The target is a hexosyltransferase from Acrobeloides nanus.

Target sequence: MTSKRIFMIGQSQNSSLNKQVIEEARKFRDILILNFEEHYLNLTYKGYGMLEYVNKYCKNLKCVQKTDTDATVNVKGLEKLCNALPENEHIITGMVWHKLGVSRDPNGKHYIPPYVYPNEYYPDFATGTAYLLSGYHIAQRMLDSLRNNTPFFTSGNFRHVNEDALFTGMVRESARIKLQDIGGYMCCIKSHGVSYYLLLFMNLLA

Starting nanobody, numbered sequentially along the chain: QVQLVESGGGLVQAEGSLRLSCLVSGDVLGILLMGWYRQAPGKQREFVARIFGGGSTDYADSVRGRFTISKDNSKKTLYLQMGSLQPEDTAVYYCRLIAYDDYWGQGTQVTVSS

All structures and binding effects described here are computed rather than measured, and they may be mistaken.

The first step is D102Y, in the binder's CDR3, where Asp102 rests against the target's Lys80. The substitution is predicted to be deleterious, and the starting design remains the running best. The variant has no reliable bound position. A plausible reason is that tyrosine removes a negative charge beside a lysine and adds a bulky ring.

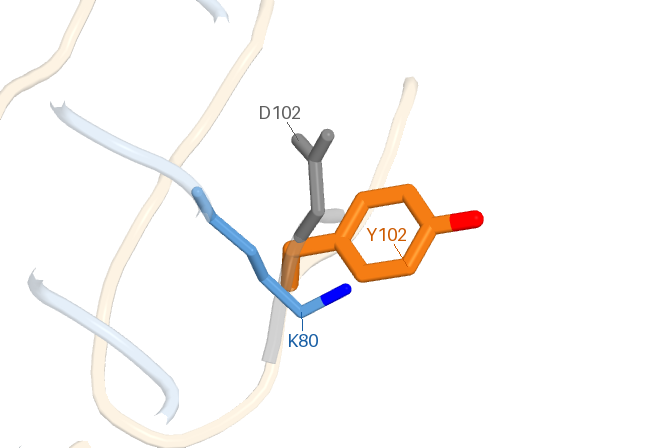
D102Y laid onto the earlier pose near Lys80, with the old side chain gray, the new one orange and target residues blue. Dashes in these pictures mark polar contacts in a single prediction; the description keeps to bonds found in a majority of the models.

Step 2 makes G30D in CDR1, where Gly30 only grazes the target's Tyr185. The modelled interaction gets stronger, and Asp30 joins the running best. It makes no consistent contact with the target, so the contacts do not explain the gain. Aspartate is less flexible than glycine and may help settle the loop.

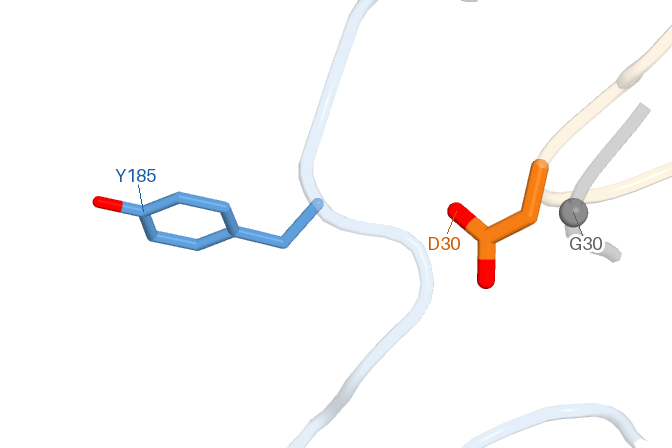
G30D and the target's Tyr185.

In step 3 the substitution is G53Q. Gly53, in CDR2, lightly brushes the target's Asp181, Ile182 and Gly183. This change is expected to hurt badly and is dropped. No dependable complex emerges. The loop runs close to the end of a target strand here, probably leaving too little room for glutamine.

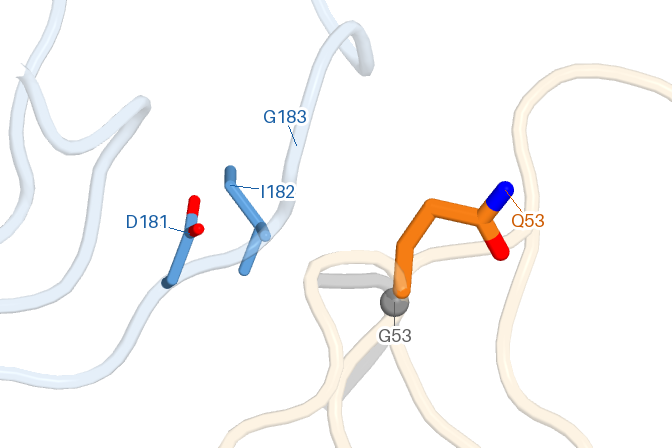
G53Q beside the target's Asp181, Ile182 and Gly183.

Step 4 tries L32I in CDR1, where Leu32 lies against the target's Gly77, in a helix, and Ile182, in a loop. The result is computed to be strongly unfavorable, so leucine stays. The variant's placement on the target is uncertain. Because the two side chains are equally large and similarly hydrophobic, shape is the likely cause: isoleucine branches at the beta carbon, right next to the backbone.

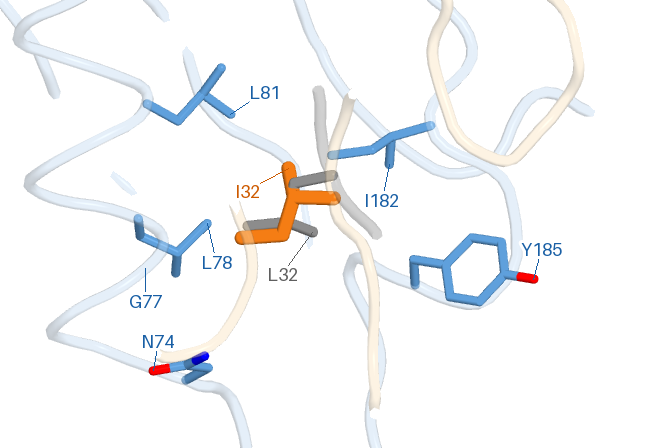
L32I with nearby target residues, including Gly77, Leu81, Ile182 and Tyr185.

Step 5 combines L32F with I98N. Leu32 contacts the target's Gly77 and Ile182, while Ile98 in CDR3 leans on Lys80 and Leu81 of the target helix. The modelled interaction gets much weaker, and neither substitution is kept. The pair yields no credible binding arrangement. Phenylalanine may crowd its site, and asparagine puts a polar amide against a nonpolar surface, but this step cannot separate the two effects.

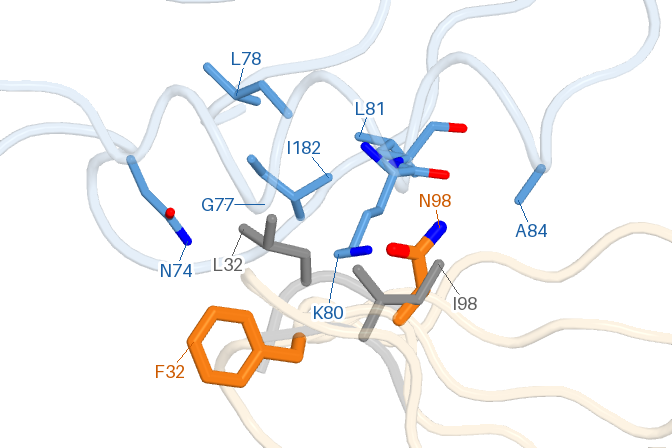
L32F and I98N laid onto the earlier pose, near the target's Gly77, Lys80, Leu81 and Ile182.

Step 6 returns to CDR2 with G53S, replacing the glycine that skims the target's Asp181, Ile182 and Gly183. Serine is predicted to be highly deleterious, and Gly53 is retained. Again the nanobody has no well-defined position. With both a small and a long side chain faring poorly, the site seems to need glycine, either for close approach or for its backbone freedom.

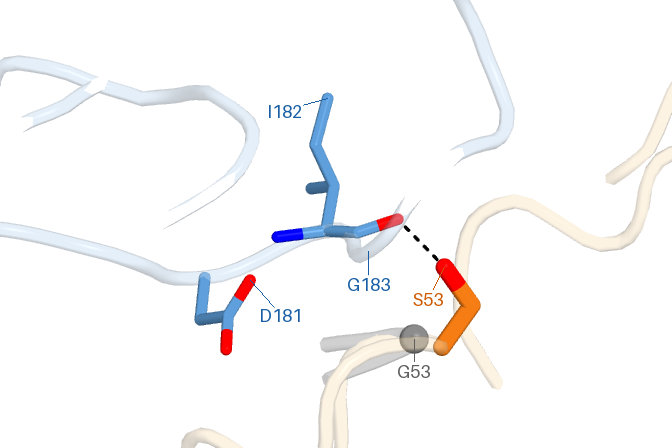
G53S next to the target's Asp181, Ile182 and Gly183.

Next comes L33D, at a CDR1 leucine that packs against the target's Leu81. It is expected to hurt severely, leaving the running best unchanged. No trustworthy complex is obtained. Two leucines shield each other from water, whereas an aspartate here would probably have to shed water without gaining a charged partner.

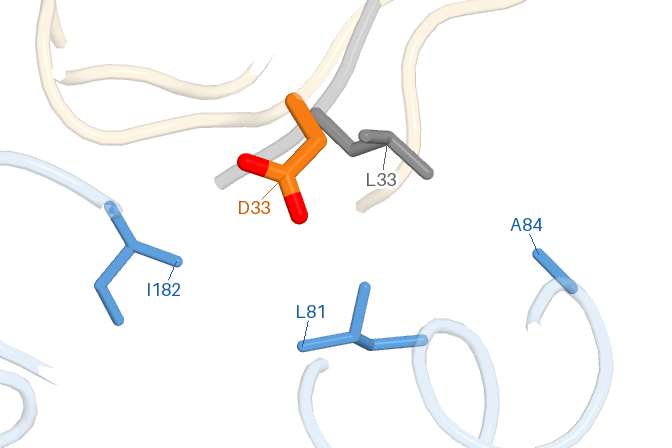
L33D laid onto the earlier pose, with the target's Leu81, Ala84 and Ile182.

Step 8 introduces Y100D in CDR3, where the ring of Tyr100 lies along the target's Lys76. The substitution is predicted to be beneficial and is carried forward alongside G30D. Asp100 makes only glancing contact with the target's Asn74, Lys76 and Gly77. Elsewhere in the binder, however, Asp101 gains a salt bridge to Lys80, and Asp30 now rests on Tyr185. The benefit may therefore be indirect, with a more acidic loop settling better against the lysine-bearing helix.

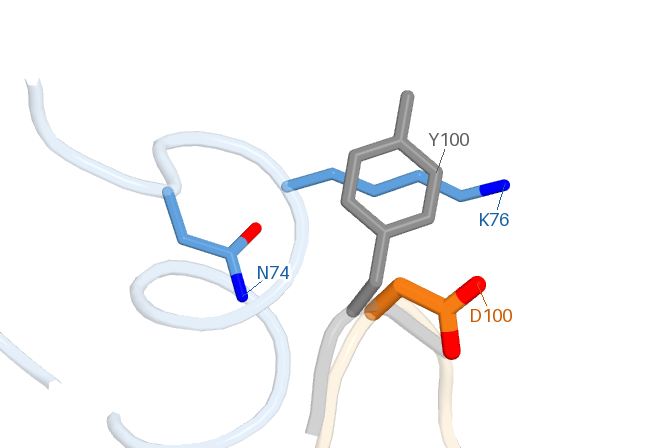
Y100D with the target's Asn74 and Lys76.

Step 9 pairs L32A with F52Y. In the running best, Leu32 touches the target's Gly77, Ile182 and Tyr185, and Phe52 in CDR2 sits against Leu85, Thr93 and Gln180. Together the substitutions are computed to be favorable, and both enter the running best. Ala32 keeps the contacts with Ile182 and Tyr185 but no longer reaches Gly77, while Tyr52 has the same partners as phenylalanine.

Other binder residues adjust. Asp58 gains a hydrogen bond to the target's Gln180 and is no longer close to the like-charged Glu89. The backbone of Ala99 switches its hydrogen bond from Asn74 to Tyr185, and Gly54 loses its backbone bond to Ile182. These changes suggest a small shift in how the nanobody sits, although neither substitution can be credited alone.

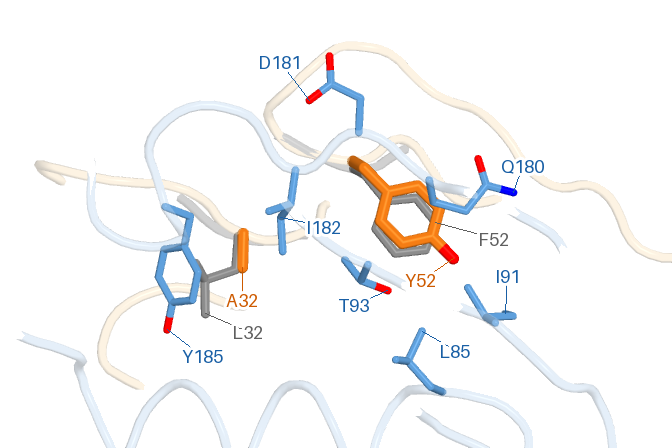
L32A and F52Y among target residues including Leu85, Thr93, Gln180, Ile182 and Tyr185.

Step 10 makes G55I and D58T, both in CDR2. Gly55 is in faint contact with the target's Asp181, and Asp58 forms a salt bridge with Lys178 and a hydrogen bond with Gln180. The modelled interaction weakens sharply, so both are discarded. The variant cannot be placed with confidence. Threonine lacks the charge for the salt bridge, and isoleucine may strain a glycine-rich turn; either or both could be responsible.

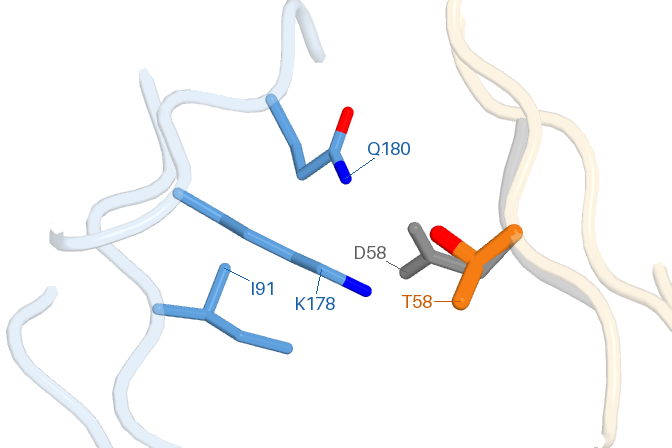
D58T laid onto the earlier pose, near the target's Ile91, Lys178 and Gln180.

In step 11, A32F replaces the CDR1 methyl group that meets the target's Ile182 and Tyr185. The substitution is computed to be very unfavorable, and Ala32 stays. No convincing bound arrangement is found. Phenylalanine is the only change this time, which supports the idea that the site accommodates leucine or alanine but not a rigid aromatic ring.

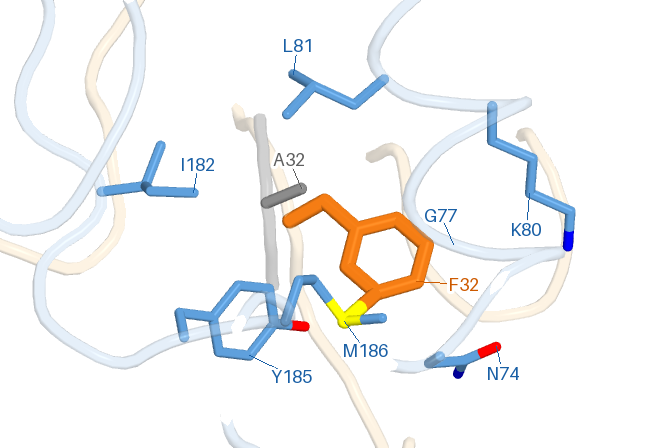
A32F surrounded by target residues including Gly77, Leu81, Ile182 and Tyr185.

Step 12 is Y52K, at the CDR2 ring that covers the target's Leu85, Thr93 and Gln180. Lysine is expected to hurt a great deal and is not adopted. The binding geometry becomes uncertain. Phenylalanine and tyrosine both offer this patch a broad, flat face, which a flexible chain with a charged tip probably cannot replace.

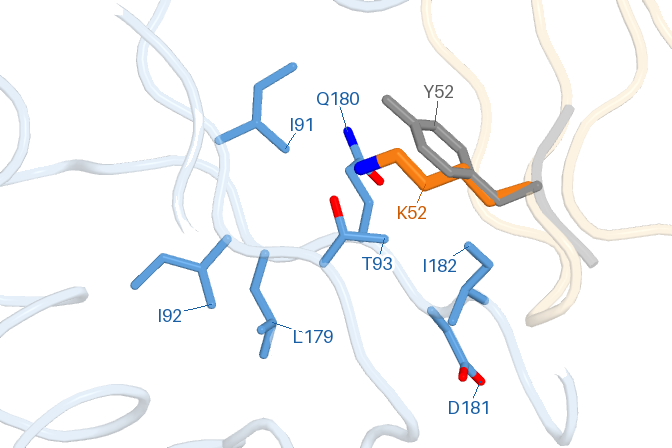
Y52K laid onto the earlier pose, near target residues including Ile91, Thr93 and Gln180.

Step 13 tries A99V in CDR3, where the backbone of Ala99 hydrogen-bonds to the target's Tyr185. The predicted effect is strongly deleterious, and the running best keeps alanine. The variant lacks a reliable position on the target. Valine has the same backbone groups, so its branched side chain may crowd the site or bend the loop away from that bond.

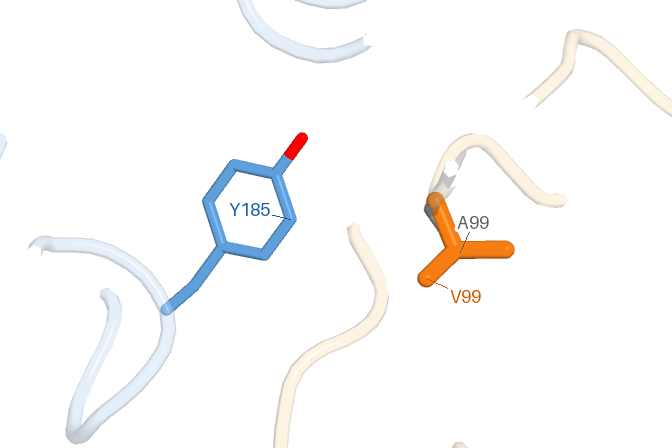
A99V laid onto the earlier pose, beside the target's Tyr185.

Step 14 brings together S56T and D58Q in CDR2. Ser56 lies against the target's Gln180 and Asp181, hydrogen-bonding to the former and to the backbone of the latter. Asp58 pairs with Lys178 and also hydrogen-bonds to Gln180. The modelled interaction becomes far weaker, and the pair is set aside.

Thr56 still touches Gln180 and bonds to the Asp181 backbone, but it loses the Gln180 hydrogen bond and the packing against Asp181. Gln58 gives up both of aspartate's partners and bonds to the target's Glu89 instead. The binder's Arg50 and Arg96 lose contact with Leu85 and Ala84, respectively. Although its Arg64 is no longer near the like-charged Lys178, that relief apparently cannot offset the disrupted polar network. How much each substitution contributes is unresolved.

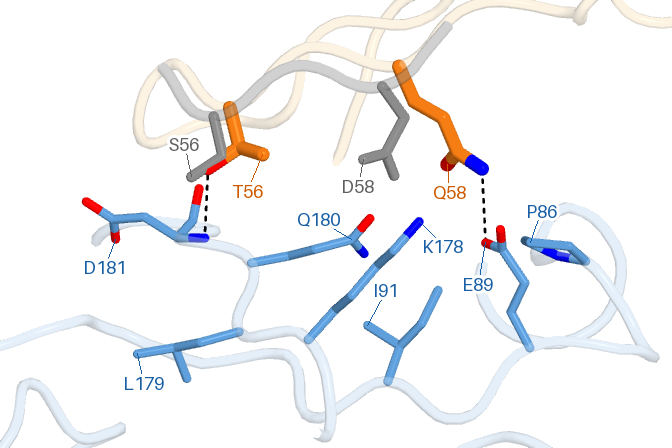
S56T and D58Q with target residues including Glu89, Lys178, Gln180 and Asp181.

Step 15 makes A32V, at the CDR1 alanine touching the target's Ile182 and Tyr185. It is expected to hurt greatly, so alanine is retained. No dependable complex results. Valine is smaller than the tolerated leucine, so size alone is an unlikely explanation. Like isoleucine, it branches at the beta carbon, which may clash with the target or distort the loop.

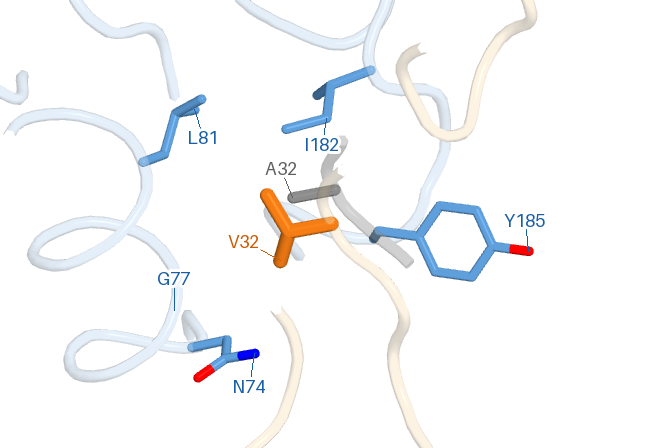
A32V near the target's Asn74, Gly77, Leu81, Ile182 and Tyr185.

The best design overall carries G30D, L32A, F52Y and Y100D. Its predicted binding is much stronger than that of the starting nanobody, and its interface is modelled with confidence.

Final sequence: QVQLVESGGGLVQAEGSLRLSCLVSGDVLDIALMGWYRQAPGKQREFVARIYGGGSTDYADSVRGRFTISKDNSKKTLYLQMGSLQPEDTAVYYCRLIADDDYWGQGTQVTVSS

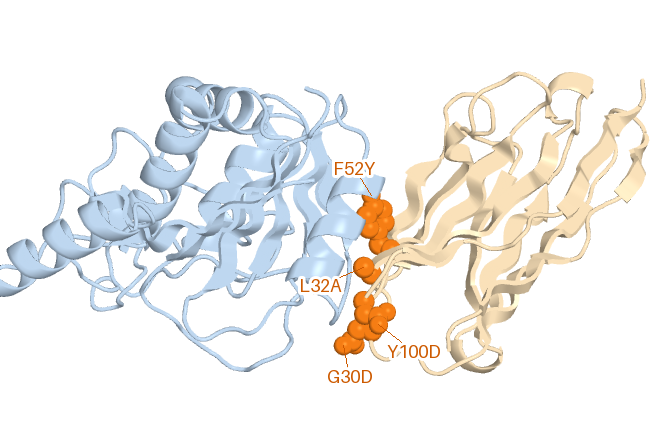
The whole final complex, with the target pale blue, the binder pale orange and the side chains that differ from the start as orange spheres.

Against this target, the predictions favor a nonpolar core bordered by acidic residues. The binder's Leu33 and Ile98 cover the target helix around Leu81, and an aromatic ring at position 52 covers Leu85, Thr93 and Gln180. Aspartates at binder positions 100 to 102 suit the region around the target's Lys76 and Lys80, with Asp101 forming the salt bridges. Along the target strand from Lys178 to Asp181, the favored design uses Asp58 for charge pairing, Ser56 for hydrogen bonding and Gly54 for a backbone bond, though none of these is varied alone. Aspartate is also favored at binder position 30, for less clear reasons.

Where the binder approaches the target's Ile182 and Tyr185, the predictions favor compact residues: glycine at 53, alanine at 99, and alanine at 32, adopted together with Tyr52. They argue against any side chain at 53, beta branching at 32 or 99, aromatic bulk at 32 or 102, and charged replacements such as aspartate at 33 or lysine at 52.